# Substitutions in an antibody Fv against a cupin domain protein

The target is a cupin domain protein: MFELDMTEGWEPVPDTTGIAQKPLSGNFDEANAQGYRTRCVRVAPGGETDEPFVHAYWEEVFVLEGTLTSKADGTSVTAPAYVIRPPGTPHGPILSEGGCVLIEFQYFSDRSLGMREHLDHMALGESGGAN

The starting Fv, with heavy (H:) and light (L:) chains each numbered sequentially: VH: EVQLQQSGAELVKPGASVKLSCTSSGFTSTNGYIQWVKQRPEEGLEWIGRIVLDTGRTKYDPKFQGKATITVDTSSNTAYLQLNSLTSEDTALYYCTRKDFYYSWFPAYWGQGTLVTVSA VL: DIQMTQSPASLSASVGETVTITCRASGNVDIMLSWFQQKQGKSPQLLVYSAFTLADGVPSRFSGSGSGTQYSLKINSLQPEDFGTYYCQHARYTPRTFGGGTKLEIK

In silico complex, binder last:
């Protein structure tokens, strides 16, 4: 176990404004749709993304500080908060007017062999941003 | 009803510039982006670039850097595509398409297309 | 740049048949893929986004599938109004490249 160093080790997140990441653990293999990644994310005040994103992996987000807003519908969550995004769930663009700190856990399920079954479940409960 | 209305056909000489317009109506927010797409006769679709409506930030296919400039005037809900230094290779039908993030994830609305003909 | 290889380039089929069109990306586009239909003389229309999700008003005989670099559009019980040209497009990277198109002709 270790304490997080909140002052050093931040990398910019590509194609974002005011968003930085700090990898904590994992072996994320996007090319082969395998593995996982845990990272800390810091969004500076006014930090944002320009477009929604969708992906084939699960994403769990723990909001540790501040507020995270979806620009798509204006909904916000304020720390302490939890967000989960199943594969195929469109989300964002995001904004944090006051800034926020997140822990993100991104993973391909070991059920990648059963991806269709999972996506069928999502189709029954999807459209969270579509009305 | 939502619509994208594009400006009329253009007949221009080589070396000139042209500025095409795409006016949105029926949209209630600036939450989305406008893309421009080129289609030459007997050819497929080519992505030119896009502009994010609320931030004004653009991205372009490198093939169109310097050829194309995309802008938006939010007061008139109009996006523009400027094409410079026209050649016969630029003769094409140009579409605008809008993706709206609010209330409907990833819908795409298309304009009717603007024909640009580059002829001496 | 991601290259989108679409196949077949052309396809003839009869009304009532099932057809499948494929699109292969040169790198992972992570389900950020859309399918469009363009009828002769008309603007393209969105059929499928996020690889699987039908756009509003699209008949359920259309379906999208795939992940990573391999994607498919399936049309069950082909109807006369389905002929035209079909394109895939990824949105994962810049430029947002289209496939070369598949011209679907009804026998």
């Amino acid at each position: 176990m270790f304490e997080l160093d909140m002052t050093e080790g931040w990398e910019p997140v590509p194609d974002t404004t005011g968003i930085a990441q700090k990898p904590l653990s994992g072996n994320f293999d996007e090319a082969n749709a395998q593995g996982y990644r845990t990272r800390c994310v810091r969004v500076a005040p006014g930090g944002e993304t320009d477009e929604p994103f969708v992906h084939a992996y699960w994403e769990e987000v723990f909001v540790l500080e501040g507020t995270l807003t979806s620009k798509a519908d204006g909904t916000s969550v304020t720390a302490p908060a939890y967000v989960i995004r199943p594969p195929g769930t469109p989300h964002g663009p995001i904004l944090s007017e006051g800034g926020c700190v997140l822990i993100e856990f991104q993973y391909f399920s070991d059920r990648s062999l059963g991806m269709r079954e999972h996506l069928d479940h999502m189709a029954l409960g999807e459209s969270g941003g579509a009305n | 009803e939502v619509q994208l209305q594009q400006s009329g056909a253009e007949l221009v000489k080589p070396g000139a510039s042209v500025k095409l317009s795409c006016t949105s109506s029926g949209f209630t927010s600036t939450n989305g982006y406008i893309q421009w797409v080129k289609q030459r006769p007997e050819e497929g679709l080519e992505w030119i670039g896009r502009i994010v409506l609320d931030t004004g930030r653009t991205k372009y296919d490198p093939k169109f850097q310097g050829k194309a400039t995309i802008t938006v005037d939010t007061s008139s809900n109009t996006a523009y595509l400027q094409l410079n230094s026209l050649t016969s290779e630029d003769t094409a039908l140009y579409y605008c398409t809008r993706k709206d993030f609010y209330y409907s994830w990833f819908p795409a609305y298309w304009g009717q297309g603007t024909l640009v003909t580059v002829s001496a | 740049d991601i290259q989108m290889t679409q196949s077949p380039a052309s396809l003839s089929a009869s009304v009532g048949e099932t057809v499948t069109i494929t699109c292969r990306a040169s790198g992972n586009v992570d389900i950020m893929l859309s399918w469009f239909q363009q009828k002769q003389g008309k603007s393209p229309q969105l059929l499928v986004y996020s690889a699987f999700t039908l756009a509003d008003g699209v008949p359920s005989r259309f379906s999208g599938s795939g992940s990573g670099t391999q994607y498919s559009l399936k049309i069950n019980s082909l109807q006369p109004e389905d002929f035209g040209t079909y394109y895939c497009q990824h949105a994962r990277y810049t430029p947002r490249t289209f496939g070369g198109g598949t011209k679907l002709e009804i026998k």

All structures and outcomes here are model predictions, and none comes from an experiment.

1. Is predicted binding diminished in the H:Arg50→Lys variant? Yes, greatly. In the starting design, this CDR-H2 arginine forms a salt bridge with target Glu51, whereas the lysine variant cannot be placed reliably on the target. Lysine keeps the charge, so arginine's reach or its broad hydrogen-bonding tip probably matters in this setting. The starting design remains the incumbent, the best design so far.

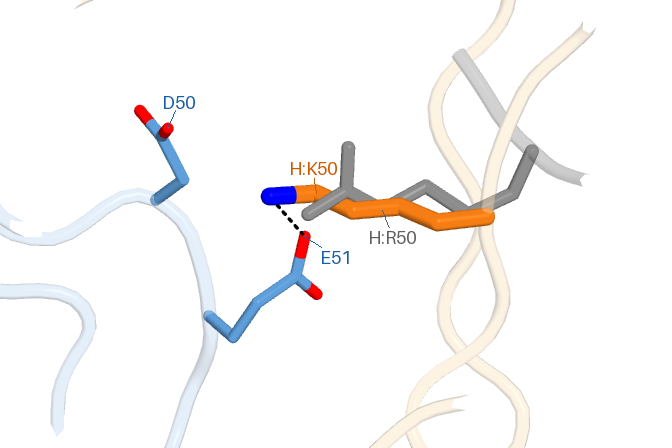
H:Arg50→Lys near target Asp50 and Glu51, with the old side chain gray, the new one orange and target residues blue. Here and below, any dashes link polar atoms that lie close in one sampled model; the text follows the consensus of the predictions, so the two can differ.

2. Is it true that L:Asp30→Arg would leave binding unaffected? No, predicted binding drops sharply. The CDR-L1 aspartate lies near the like-charged target Glu30, but it also rests against target His55 and Ala56 and hydrogen-bonds to the Ala56 backbone. With arginine, no dependable complex emerges. Losing a short hydrogen-bond acceptor may cost more than reversing the charge can repay.

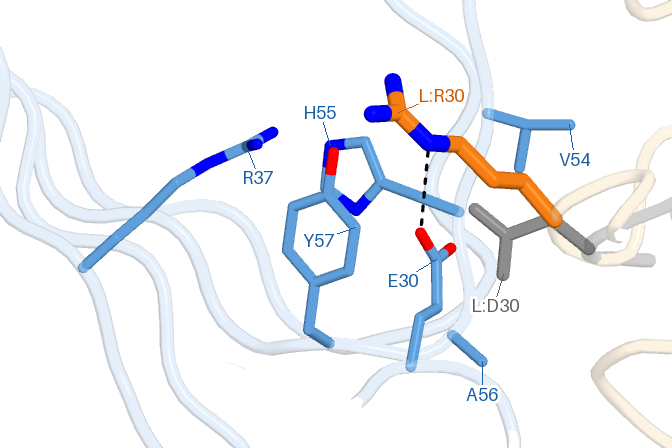
L:Asp30→Arg among target Glu30, His55, Ala56 and Tyr57.

3. What happens to binding if H:Phe101→Leu is introduced? It is predicted to decrease steeply. This CDR-H3 ring lies against target Glu51, Pro52, Ala72 and Pro93, while the leucine variant's placement is uncertain. Aromatic faces pair well with proline rings, and a smaller, branched side chain probably cannot cover the same patch.

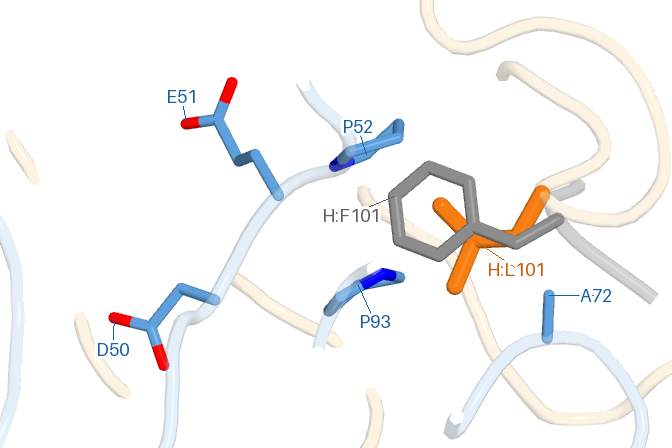
H:Phe101→Leu beside target Glu51, Pro52, Ala72 and Pro93.

4. Is H:Arg50→Asn/H:Ser104→Asp bad news for binding? Yes, the prediction is very bad news. Asparagine cannot reproduce the salt bridge to target Glu51, and aspartate adds negative charge to CDR-H3 where serine only grazes target Asn131. Either could be unwelcome at an acidic site, but the variant has no trustworthy modelled complex, and this round cannot separate the two.

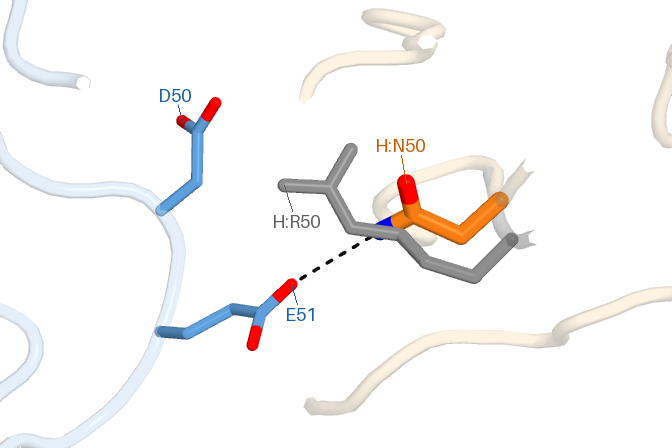
H:Arg50→Asn near target Asp50 and Glu51.

5. True or false: the L:Ser50→Leu variant binds less tightly than the incumbent? False; predicted binding is roughly equal. Both side chains contact target Val54 from CDR-L2. Elsewhere, H:Trp105 replaces H:Phe106 against target Pro52, L:Asp30 loses its hydrogen bond to target Ala56, and L:Ile31 leaves target His55. The extra hydrophobic bulk seems to reshuffle contacts without net benefit, and the incumbent stays.

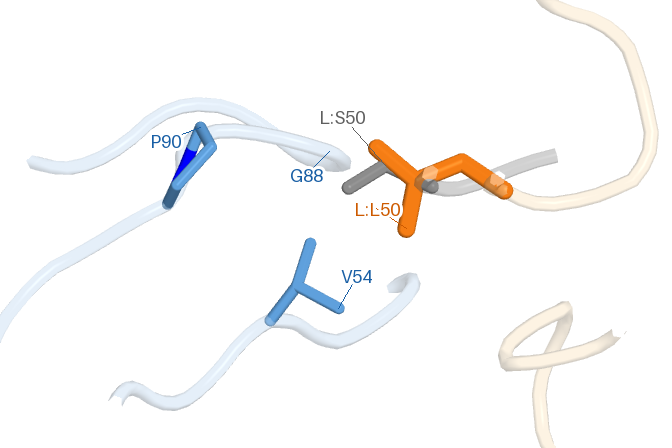
L:Ser50→Leu with target Val54, Gly88 and Pro90.

6. Relative to the incumbent, is the L:Arg92→Phe variant a tighter or a looser binder? Much looser, as modelled. This CDR-L3 arginine only brushes target Glu30 and Phe53, and the variant finds no convincing position, so direct contacts do not explain the size of the loss. The positive charge may help at a distance.

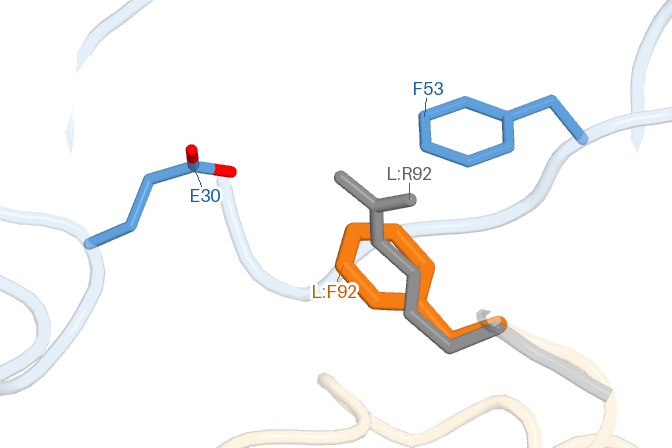
L:Arg92→Phe, laid onto the earlier design's pose, near target Glu30 and Phe53.

7. Is predicted binding diminished in the H:Arg50→His variant? Yes, severely. Histidine is shorter than arginine and mostly uncharged, making it a poor stand-in for the salt bridge to target Glu51, and the model cannot settle on a complex. The starting design, still the incumbent, appears to depend on that bridge.

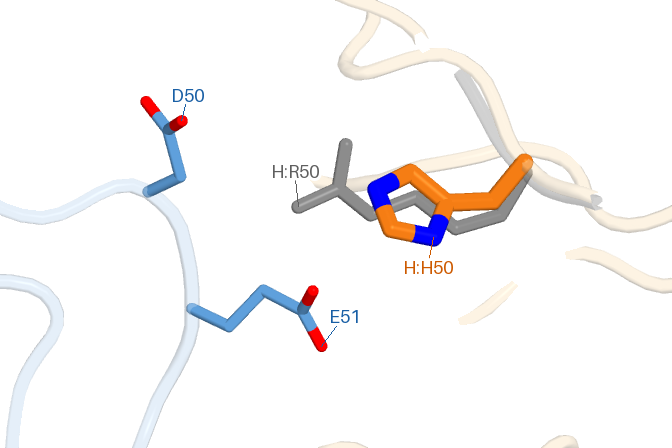
H:Arg50→His, laid onto the earlier design's pose, near target Asp50 and Glu51.

8. Is it true that H:Phe101→Tyr/H:Tyr103→Leu would leave binding unaffected? Yes, predicted binding is essentially unaffected. H:Tyr101 keeps the ring contacts with target Pro52, Ala72 and Pro93, and trades packing against Glu51 for a hydrogen bond to the Asp50 backbone. H:Leu103 gives up a faint contact with target Asn131, and H:Arg57 no longer packs against target Asp50. Gains and losses may cancel, and neither substitution is kept.

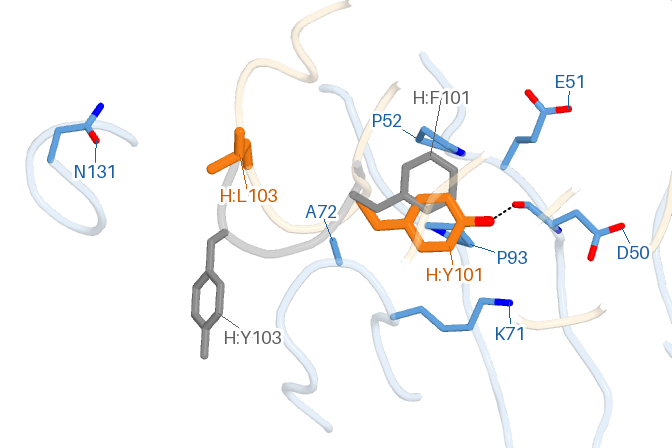
H:Phe101→Tyr/H:Tyr103→Leu with target Asp50, Pro52, Ala72, Pro93 and Asn131.

9. What happens to binding if H:Ser104→Arg/H:Trp105→Arg is introduced? Predicted binding increases, and this variant becomes the incumbent. The tryptophan's contacts with target Pro90, Gly129 and Ala130 disappear, and H:Arg105 finds no lasting partner. H:Arg104 just skims target Thr89, much as the serine skims target Asn131. These contacts do not explain the gain. A more positive CDR-H3 plausibly suits the acidic surface, though neither substitution can be credited alone.

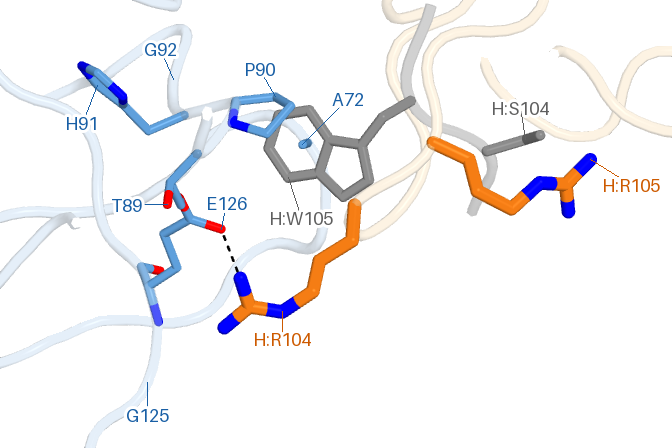
H:Ser104→Arg/H:Trp105→Arg near target Thr89, Pro90 and Glu126.

10. Is H:Asp54→Trp bad news for binding? Yes, predicted binding weakens, so the aspartate stays. This CDR-H2 residue forms a salt bridge with target Lys71 while sitting near the like-charged Glu48. Tryptophan makes only glancing contact with either. The lost bridge apparently outweighs both the relief from repulsion and a new contact between L:Phe52 and target Met115.

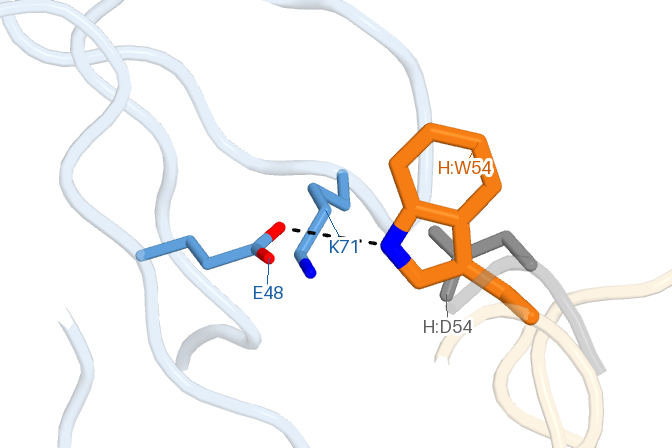
H:Asp54→Trp beside target Glu48 and Lys71.

11. True or false: with H:Arg50→His, the present incumbent binds less tightly? False; it is predicted to bind more tightly, and the histidine is carried forward. The arginine's salt bridge to target Glu51 goes, and histidine makes no consistent contact in this model. However, H:Lys99 now forms a salt bridge with that glutamate, and H:Tyr33 hydrogen-bonds to it. Target Asp50 loses a hydrogen bond from H:Thr55 and packing from H:Arg57, while L:Asn28 switches from the backbone of target Glu30 to its side chain. The same substitution is very harmful in round 7, so the CDR-H3 pair from round 9 changes its effect, perhaps by steadying the complex enough for other residues to take over Glu51.

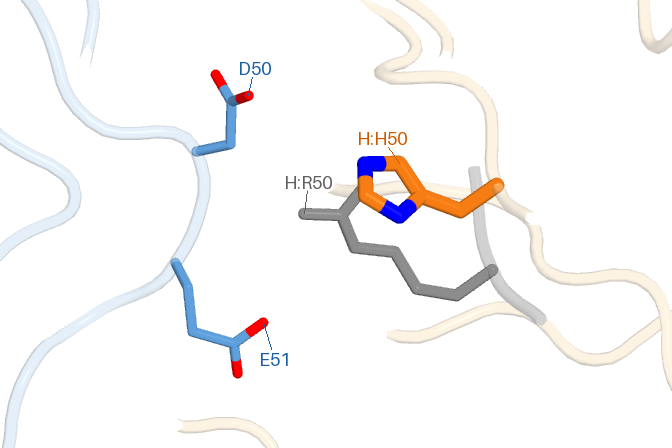
H:Arg50→His beside target Asp50 and Glu51.

12. Relative to the incumbent, is the H:Asn31→Tyr/H:Phe101→Tyr variant a tighter or a looser binder? Far looser, by prediction. In CDR-H1, H:Tyr31 still touches target Lys71 but lacks asparagine's hydrogen bond to its backbone. H:Tyr101 keeps target Pro52 and Pro93 but leaves Glu51, which also loses its bonds to H:Tyr33 and H:Lys99. The Fv shifts, H:Tyr103 parts from target Asp73, and CDR-L1 gains contacts with target Glu30, Ala31 and Ala56. Disruption around Glu51 is a likely cause, although this round isolates neither substitution.

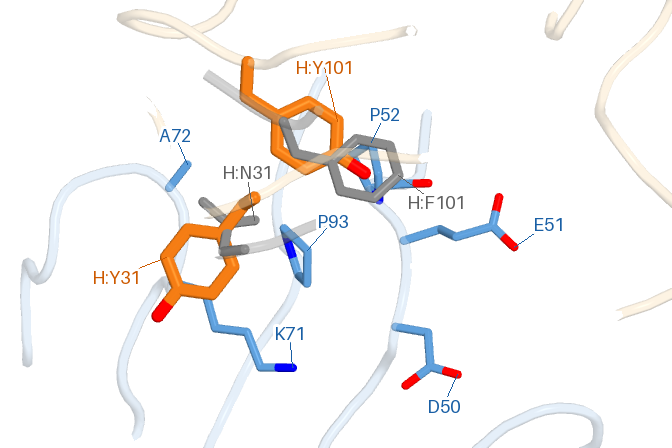
H:Asn31→Tyr/H:Phe101→Tyr with target Glu51, Pro52, Lys71 and Pro93.

13. Is predicted binding diminished in the H:His50→Arg/L:Ile31→Leu variant? No, it is about level, and the incumbent stands. Arginine regains the salt bridge to target Glu51 as H:Tyr33 and H:Lys99 lose their bonds to it, and the H:Thr55 and H:Arg57 contacts with target Asp50 return. In CDR-L1, leucine covers target Val54, His55 and Ala56, as isoleucine does. L:Asp30 moves against target Glu30, and H:Arg104 loses a salt bridge that it makes with target Glu126 in the incumbent. The substitutions could each be neutral or could offset one another.

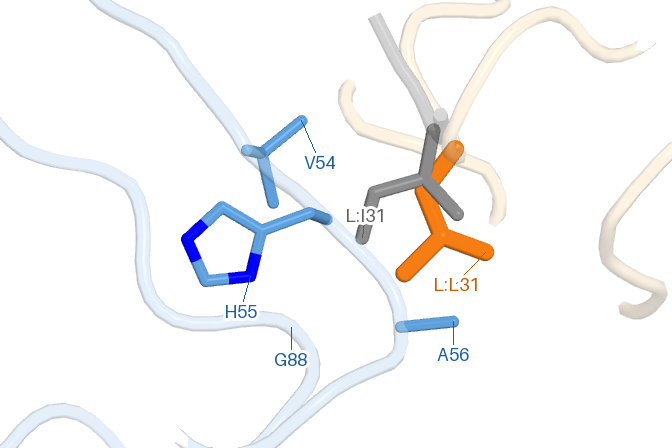
L:Ile31→Leu near target Val54, His55 and Ala56.

14. Is it true that H:Phe101→Tyr alone would leave binding unaffected? No, predicted binding drops steeply, and phenylalanine stays. The ring still meets target Pro52 and Pro93, but target Glu51 loses its contact with it and with L:Ala91, along with its bonds to H:Tyr33 and H:Lys99. The added hydroxyl is thus enough for a large loss like that in round 12. It may be tolerated in round 8 because H:Arg50 holds Glu51 there, though that variant also differs in CDR-H3.

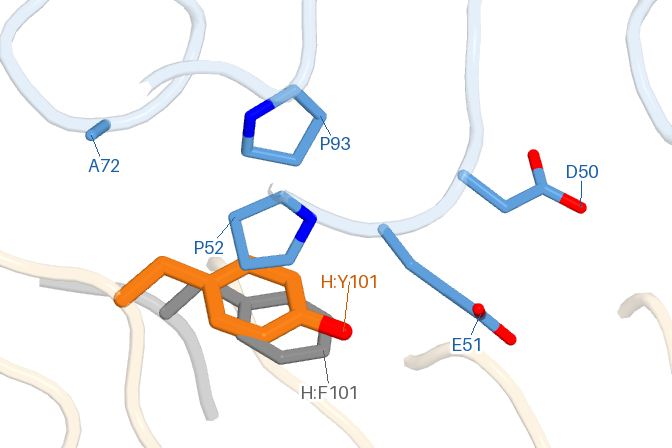
H:Phe101→Tyr beside target Asp50, Glu51, Pro52 and Pro93.

15. What happens to binding if L:Ile31→Leu is introduced alone? Predicted binding increases, giving a new incumbent. Leucine keeps the contacts with target Val54, His55 and Ala56 and adds a hydrogen bond between its own backbone and that of Val54. Moving the side-chain branch farther from the main chain may let the two backbones approach. The salt bridge from H:Arg104 to target Glu126 is lost again, so it seems dispensable. The comparison also suggests that restoring H:Arg50 cancels leucine's benefit in round 13.

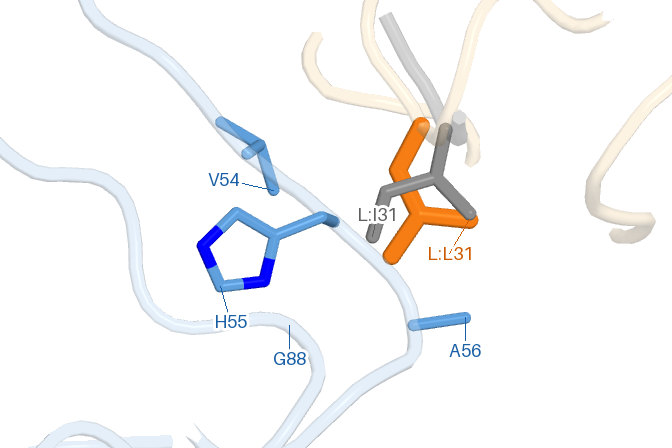
L:Ile31→Leu with target Val54, His55, Ala56 and Gly88.

The best design overall carries H:Arg50→His/H:Ser104→Arg/H:Trp105→Arg/L:Ile31→Leu, has a confidently modelled interface, and is predicted to bind far better than the start: VH: EVQLQQSGAELVKPGASVKLSCTSSGFTSTNGYIQWVKQRPEEGLEWIGHIVLDTGRTKYDPKFQGKATITVDTSSNTAYLQLNSLTSEDTALYYCTRKDFYYRRFPAYWGQGTLVTVSA VL: DIQMTQSPASLSASVGETVTITCRASGNVDLMLSWFQQKQGKSPQLLVYSAFTLADGVPSRFSGSGSGTQYSLKINSLQPEDFGTYYCQHARYTPRTFGGGTKLEIK

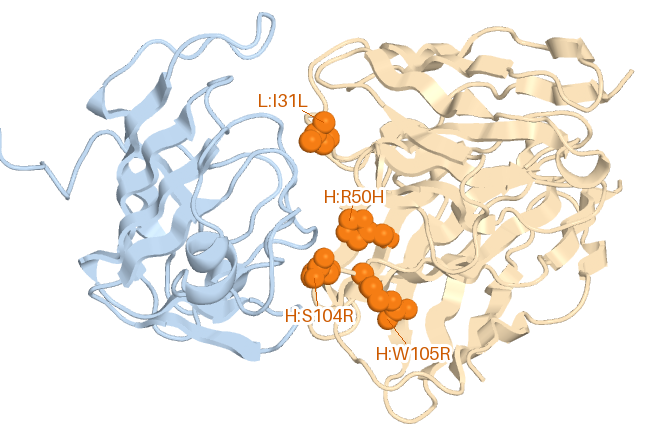
The whole final complex, with the target pale blue, the binder pale orange and the side chains that differ from the start as orange spheres.

What does this target want from a binder? The predictions favor positive and hydrogen-bonding partners for its acidic patch, above all Glu51. In the final model, H:Lys99 and L:Arg96 form salt bridges with target Glu51, and H:Tyr33 hydrogen-bonds to it. H:Arg57 pairs with target Glu48 and Asp50, and H:His50 now hydrogen-bonds to Asp50. Histidine is favored there only with H:Arg104 and H:Arg105 present; without that pair, arginine beats every replacement tried.

The predictions also favor phenylalanine at H:101 against target Glu51, Pro52 and Pro93, leucine at L:31 along target Val54 to Ala56, and aspartate at H:54 opposite target Lys71. They argue against leucine at H:101, and against tyrosine there once H:His50 is in place. Arginine at L:30, tryptophan at H:54 and phenylalanine at L:92 are disfavored too, so a nearby like charge or a sparse set of contacts is not enough to mark a residue as expendable.